Scientist: An arginine near the C-terminus stands out at this site, in a loop that also carries acidic residues. The target is a DUF3782 domain-containing protein from a Magnetococcales bacterium, possibly just one domain of it.

Target sequence: MEIDLLVVNTEVVVLVEVKSRLTEDDVREHLTRLAEFKDFFREYADKRIMGAVAGIVIGESVERFAVNEGLFVMVQSGESMQFANDPEFQPRVW

Starting nanobody, numbered sequentially along the chain: QVQLQESGGGLVQPGGSLRLSCAASGTTIEYNGLGWYRQAPGKERELVASIFSNGGTTYAESVEGRFTISRDNVKNTLYLQMNSLKPEDTAMYYCRDTYDFSWGQGTQVTVSS

Modelled complex:
Amino acid sequence: MEIDLLVVNTEVVVLVEVKSRLTEDDVREHLTRLAEFKDFFREYADKRIMGAVAGIVIGESVERFAVNEGLFVMVQSGESMQFANDPEFQPRVW
Amino acid sequence: QVQLQESGGGLVQPGGSLRLSCAASGTTIEYNGLGWYRQAPGKERELVASIFSNGGTTYAESVEGRFTISRDNVKNTLYLQMNSLKPEDTAMYYCRDTYDFSWGQGTQVTVSS
Repeated sequence: MEIDLLVVNTEVVVLVEVKSRLTEDDVREHLTRLAEFKDFFREYADKRIMGAVAGIVIGESVERFAVNEGLFVMVQSGESMQFANDPEFQPRVW
Repeated sequence: QVQLQESGGGLVQPGGSLRLSCAASGTTIEYNGLGWYRQAPGKERELVASIFSNGGTTYAESVEGRFTISRDNVKNTLYLQMNSLKPEDTAMYYCRDTYDFSWGQGTQVTVSS
């Protein structure tokens, strides 16, 4: 199992998938990684697992799909990344 | 146009139970992430619970174990079952689509002896 970026603090692990052009298939593959993560990395079994996807190009349907599946979504805005999720969004915990 | 209408609030004693309903129109809730939010007087609006299209759920720490979010895809309705209610649960409760940002009028829950 390969993971692009892993963000860890005391209680939470966030798995991040990064693509230049994020597709629905990319999101579905990342959801599979999230579902299997604790089986491969048992040292995180007591952590809250969350997911994120990021892209330079994300179509609206892909963005909506990822948000509706409970993922953080980050999209390029100018020279930086912005969350597509509203400020009150709380992600799914795996 | 998506419309969400909350109902089921009321006055209840501490330790009591209520079930909130959120009837949806203009969308099919089966494929959407949905959430319950609340705002108490003088406080910021906060997430209470979410249910995602995959069936996964998230709960605020303050309600975990006491509240249950669910949906009925046939009735196109989101529910929040609230058990073991505390005075701190007193608030206006709102349902919302996780992708769209508009808010409804809400339903008032008051927990008082």

Colleague: That is the target's Arg92, which the nanobody's CDR2 meets along with Asn68 and Glu69. CDR3 lies against the target's helical Glu63, Arg64 and Val67 and reaches its loop residues Asp86 and Glu88. Every structure and outcome here is a computed prediction rather than a laboratory measurement. Each trial alters the best nanobody so far, which we call the reference.

Scientist: Tell me whether T98W with Y99K, in CDR3, affects binding.

Colleague: It seems to: predicted binding weakens. The binder's Thr98 only grazes the target, while Tyr99 rests on the target's Glu63, Arg64 and Val67. The variant cannot be placed with confidence, so either the added bulk or the lost ring could be responsible.

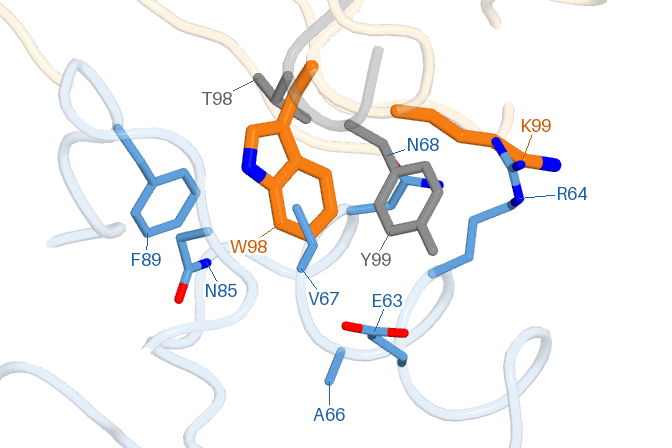
Y99K and T98W laid onto the reference pose near the target's Glu63, Arg64 and Val67, with old side chains gray, new ones orange and target residues blue. These views use one predicted model apiece and draw its polar contacts as dashes; the text goes by what most predictions agree on, which may be fewer bonds.

Scientist: What is the expected outcome of F52R with T58N, in CDR2?

Colleague: Binding is likely impaired relative to the reference. The binder's Phe52 lies across the target's Asn68 to Gly70, Phe89, Pro91 and Arg92, and Thr58 hydrogen-bonds to the backbone of Pro91. No reliable pose emerges, and this trial cannot separate the two substitutions.

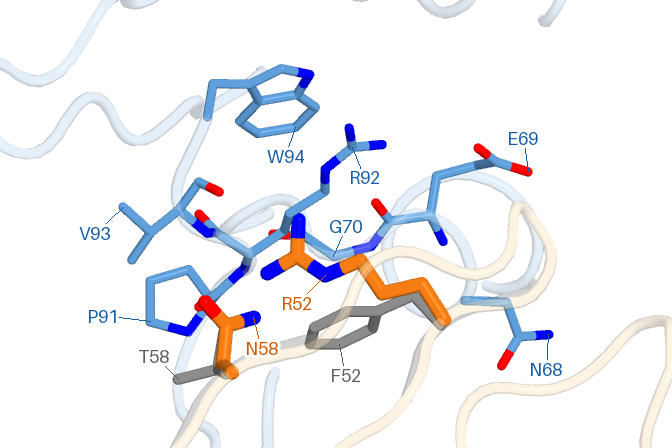
F52R and T58N laid onto the reference pose beside the target's Glu69, Pro91 and Arg92.

Scientist: Is Y99W with F101Y tolerated without loss of affinity?

Colleague: Yes, predicted affinity is about unchanged. The binder's Trp99 covers the same helical patch as tyrosine and extends to the target's Glu60. Tyr101 keeps phenylalanine's contact with the target's Asp86 and adds a hydrogen bond to its backbone, but framework Tyr37 leaves the target's Glu88. Without a net gain, the reference stays.

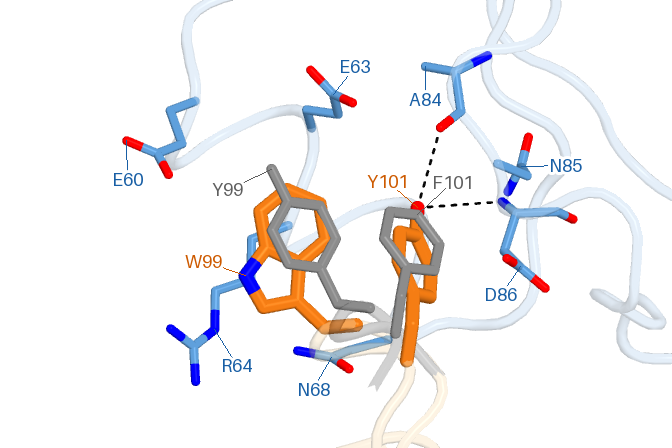
Y99W and F101Y with the target's Glu60, Glu63, Arg64 and Asp86.

Scientist: If I drop F52R with N54S from the panel, do I miss a better binder?

Colleague: No, predicted binding declines. The pair removes the binder's Phe52 ring along with Asn54, which hydrogen-bonds to the target's Glu69 and Arg92. Serine may be too short to span them, but without a dependable pose the cause stays open.

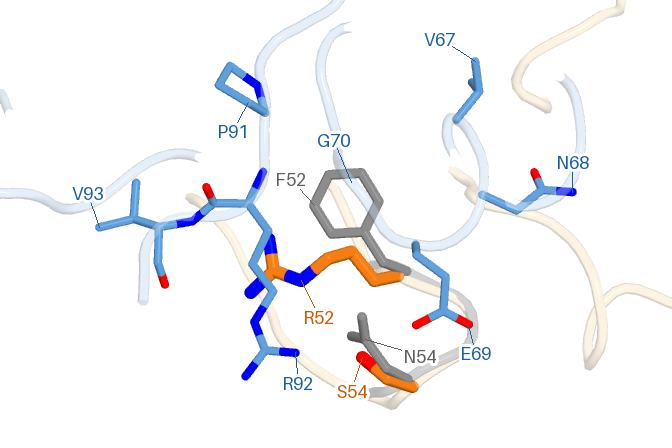
F52R and N54S laid onto the reference pose near the target's Glu69, Gly70 and Arg92.

Scientist: Is the variant with G33D and F101Y predicted to be the better binder?

Colleague: No, it is predicted worse, and its placement is uncertain. In CDR1, Gly33 makes a backbone hydrogen bond to the target's Asn68, an approach that a side chain might obstruct. The binder's Phe101 rests on the target's Asp86. Tyrosine there is tolerated in another pairing, so I suspect the aspartate, without proof.

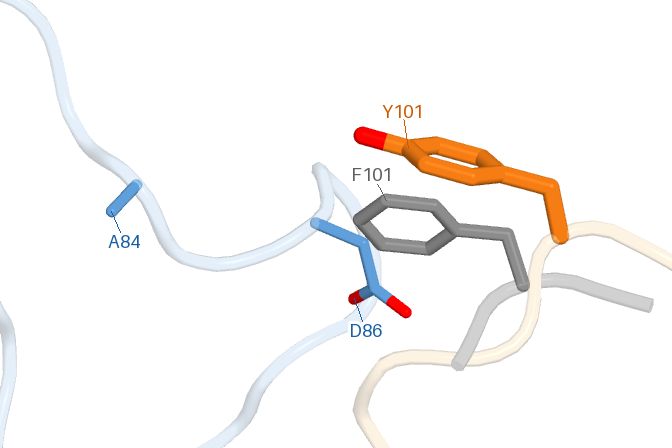
F101Y laid onto the reference pose beside the target's Ala84 and Asp86.

Scientist: Does S53R alone affect binding?

Colleague: It seems to: modelled binding weakens. The binder's Ser53 hydrogen-bonds to the backbone of the target's Asn68 and to Glu69. Arginine might seem a natural partner for glutamate, yet no convincing pose results. I infer that this close backbone approach leaves little room for a long side chain.

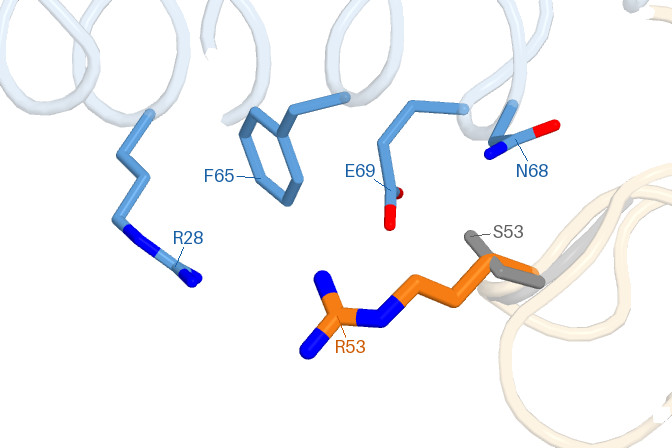
S53R laid onto the reference pose among the target's Arg28, Phe65, Asn68 and Glu69.

Scientist: Give me the expected outcome of Y99V.

Colleague: Binding is likely impaired relative to the reference, and the pose becomes uncertain. A short, branched valine probably cannot cover the target's Glu63, Arg64 and Val67 as the tyrosine ring does. Even charged residues have carbon-rich stems that a flat ring can lie against.

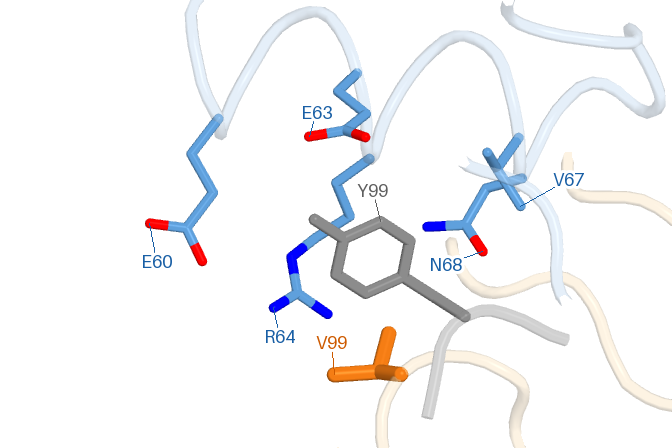
Y99V laid onto the reference pose against the target's Glu63, Arg64 and Val67.

Scientist: Is S50K tolerated without loss of affinity?

Colleague: No, affinity is predicted to fall. The binder's Ser50, in CDR2, only brushes the target's Gln90, and the lysine variant has no trustworthy pose. That slight contact doesn't explain the loss, though a long, charged side chain may be hard to accommodate here.

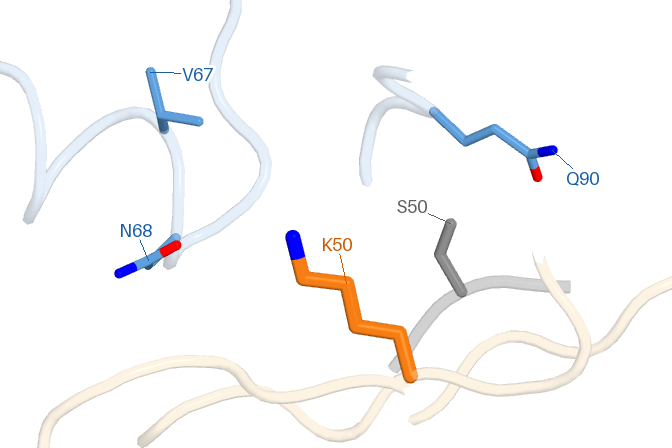
S50K with the target's Val67, Asn68 and Gln90.

Scientist: Would skipping S53G with T58N mean missing a better binder?

Colleague: Yes, the pair is predicted to bind better and becomes the reference. The binder's Gly53 keeps the backbone-to-backbone bond with the target's Asn68 while giving up serine's other bonds. Asn58 retains the bond to the target's Pro91 backbone, adds one to that of Val93 and leans on Arg92. The binder's Asn54 gains a backbone bond to Glu69, although Phe52 and Tyr37 lose some packing. The longer reach of the amide at 58 may help, but neither substitution can be credited alone.

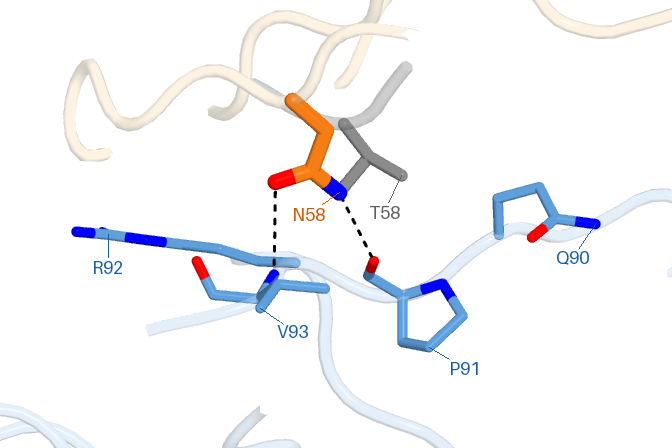
T58N beside the target's Pro91, Arg92 and Val93.

Scientist: Is the G56S variant predicted to be the better binder?

Colleague: Yes, it is predicted far better, and we carry it forward. In CDR2, Gly56 hardly reaches the target's Arg92, whereas serine hydrogen-bonds to it. Framework Trp103 also gains a bond to the target's Glu88, while the binder's Asn54 loses bonds to Glu69 and Arg92, and Asn58 its bond to Pro91. A small hydroxyl group seems well placed for the arginine, and serine may also steady the loop.

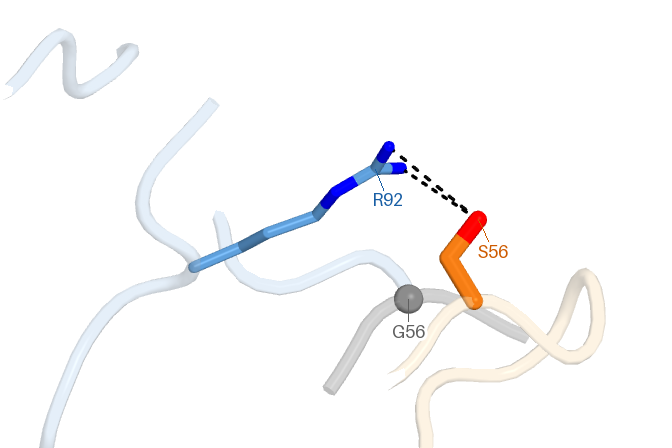
G56S next to the target's Arg92.

Scientist: Tell me whether N58Y affects binding.

Colleague: It seems to: predicted binding weakens sharply. The binder's Asn58 lies against the target's Arg92 and Val93 and bonds to the Val93 backbone, while tyrosine makes no lasting contact. Framework Arg45 gains a salt bridge to the target's Glu88, but the Trp103 bond goes, as does packing by Asn54 and Thr98. This exposed backbone appears to suit a compact polar partner better than a ring.

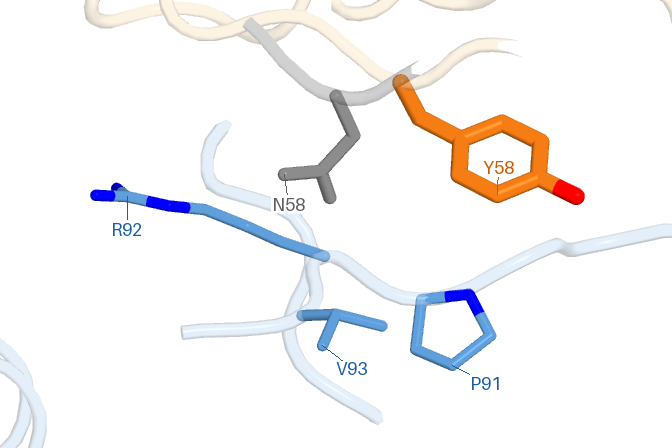
N58Y with the target's Pro91, Arg92 and Val93.

Scientist: How should D97F with Y99E compare with the reference?

Colleague: Binding is likely impaired. The binder's Asp97 just skims the target's Asn68, and phenylalanine finds no stable partner. Glu99 keeps the packing on the target's Arg64 and Val67 and forms a salt bridge with Arg64, but loses the hydrogen bond that tyrosine now makes to Glu63. The binder's Asn32 also gains a bond to Asn68, yet these additions apparently fail to offset the pair's costs.

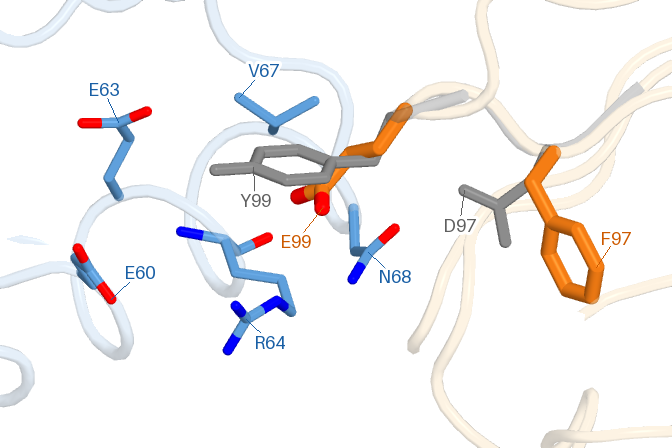
Y99E and D97F near the target's Glu63, Arg64, Val67 and Asn68.

Scientist: Is F52R tolerated on its own?

Colleague: No, the predicted loss of affinity is large, and no credible pose remains. In this reference, the binder's Phe52 sits on the target's Glu69, Gly70 and Arg92. Arginine probably forfeits that flat, nonpolar packing and brings a positive charge close to Arg92. That also fits both earlier trials containing F52R.

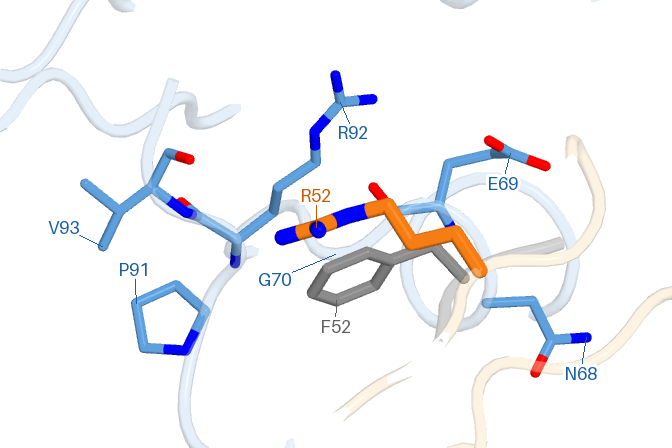
F52R laid onto the reference pose by the target's Glu69, Gly70 and Arg92.

Scientist: If I leave out Y31I with Y99L, do I miss a better binder?

Colleague: No, predicted binding declines steeply, with no well-defined pose. In CDR1, Tyr31 makes only glancing contact with the target's Asn68, whereas the binder's Tyr99 bonds to Glu63 and rests on Arg64 and Val67. Losing that ring fits the valine result, though Y31I may contribute too.

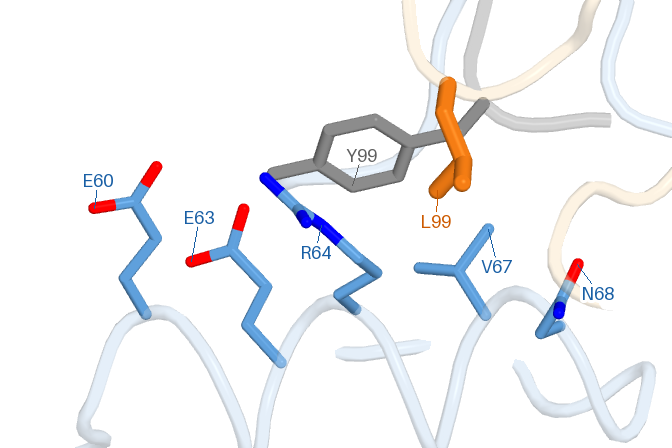
Y99L with the target's Glu63, Arg64 and Val67.

Scientist: Is the variant with S56T and N58D predicted to bind better?

Colleague: No, it is predicted far worse. The binder's Thr56 touches the target's Arg92 without serine's hydrogen bond, and Asp58 scarcely reaches Val93. Aspartate lacks the amide hydrogens that asparagine can donate to a backbone carbonyl. The binder's Trp103 also loses its bond to the target's Glu88. Both substitutions remove a bond, so either could matter.

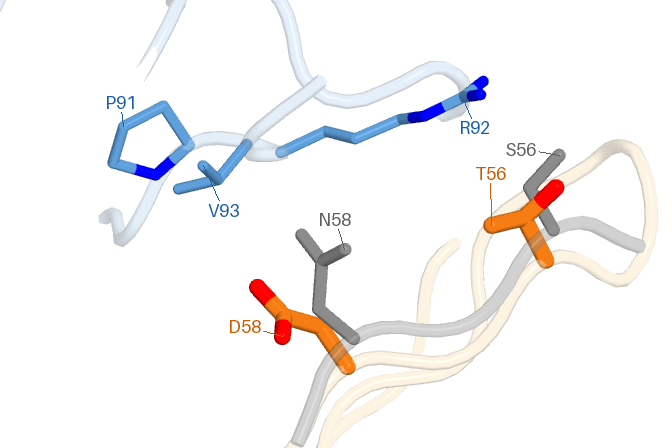
N58D and S56T beside the target's Pro91, Arg92 and Val93.

Scientist: Does N54D with T98S affect binding?

Colleague: It seems to: predicted binding improves, making this the reference. The binder's Asp54 keeps asparagine's packing and backbone bond with the target's Glu69 and adds a salt bridge to Arg92. Ser98 only brushes the target's Val67 and Phe89, where threonine sits more snugly. The bridge plausibly outweighs having a negative charge near Glu69, though the trial doesn't isolate it.

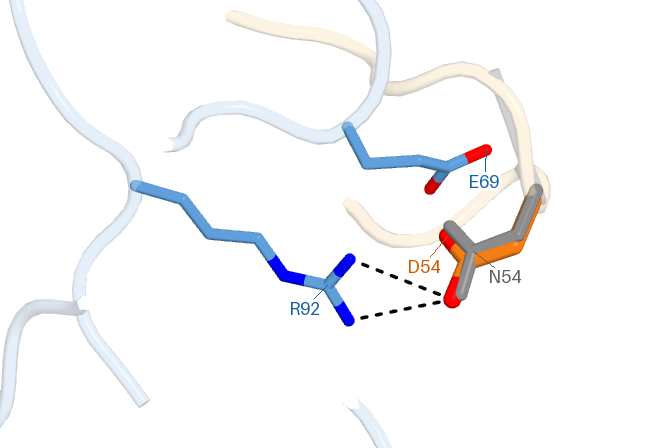
N54D with the target's Glu69 and Arg92.

Scientist: What outcome is expected for D54Y with F101L?

Colleague: Binding is likely much impaired relative to the reference. The binder's Tyr54 bonds to the target's Arg28 and lies against Phe65 and Glu69, but gives up the Arg92 salt bridge. Leu101 keeps the target's Asp86 and loses Pro87. The binder's Asp100 gains a bridge to Arg64, while Tyr99 loses its bond to Glu63. The missing Arg92 bridge is a plausible cause, but so is the lost ring at 101.

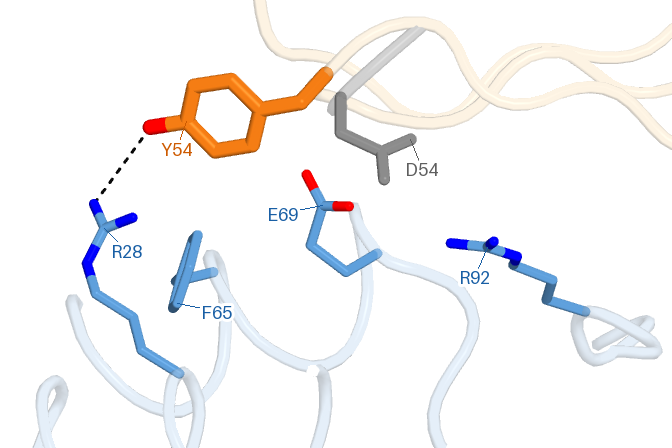
D54Y among the target's Arg28, Phe65, Glu69 and Arg92.

Scientist: Is F52Y with Y99W tolerated without loss of affinity?

Colleague: No, predicted affinity falls a long way. The binder's Tyr52 meets the same target residues as phenylalanine. Trp99 extends to the target's Glu60 but lacks the bond to Glu63, and the binder's Asn58 stops resting on Val93. These modest shifts don't readily explain so large a drop, particularly as Y99W is tolerated in an earlier pairing.

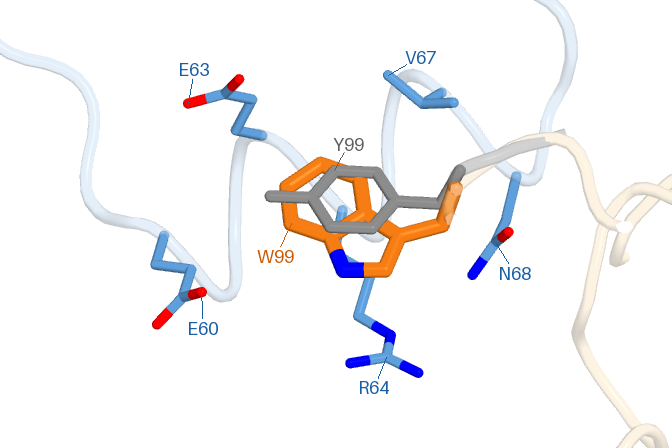
Y99W against the target's Glu60, Glu63, Arg64 and Val67.

Scientist: Would dropping D97E with S98T mean missing a better binder?

Colleague: No, predicted binding declines markedly. The binder's Glu97 forms a salt bridge with the target's Arg64, where aspartate has no persistent contact, and Thr98 regains packing on Val67 and Phe89. Framework Arg45 also gains a bridge to the target's Glu88. The contacts don't account for the loss, which shows that more of them need not mean a better design.

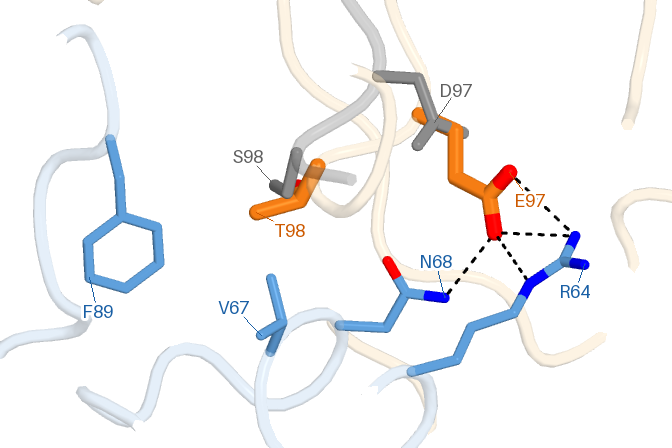
S98T and D97E near the target's Arg64, Val67 and Phe89.

Scientist: Which design is best overall?

Colleague: The one carrying S53G, N54D, G56S, T58N and T98S. It is predicted to bind far better than the starting nanobody, with a confidently modelled interface.

Its sequence: QVQLQESGGGLVQPGGSLRLSCAASGTTIEYNGLGWYRQAPGKERELVASIFGDGSTNYAESVEGRFTISRDNVKNTLYLQMNSLKPEDTAMYYCRDSYDFSWGQGTQVTVSS

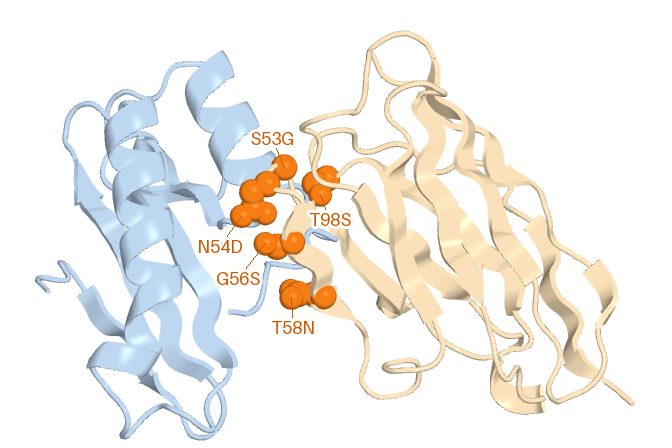
The whole final complex, with the target pale blue, the binder pale orange and side chains that differ from the start as orange spheres.

Scientist: So what does this target want from a binder?

Colleague: The predictions favor surrounding the target's Arg92 with CDR2: phenylalanine at 52 for packing, aspartate at 54 for a salt bridge and serine at 56 for a hydrogen bond, with asparagine at 58 bonding to the neighboring Val93 backbone. Of the gains, only Ser56 is established on its own. Small residues at 33 and 53, both glycine here, seem to let the binder's backbone meet the target's Asn68.

In CDR3, they favor an aromatic ring at 99, preferably tyrosine, over the target's Glu63, Arg64 and Val67. The binder's Arg96 and Phe101 engage the target's Asp86, and framework Tyr37, Leu47 and Trp103 cover Gln90 and Glu88, though no trial tests these alone.

They disfavor long, positive side chains at 50, 52 and 53, tyrosine at 58 and valine at 99. Even conservative pairs of substitutions can be costly, especially those that give up the modelled hydrogen bonds to the target's Arg92 and Val93.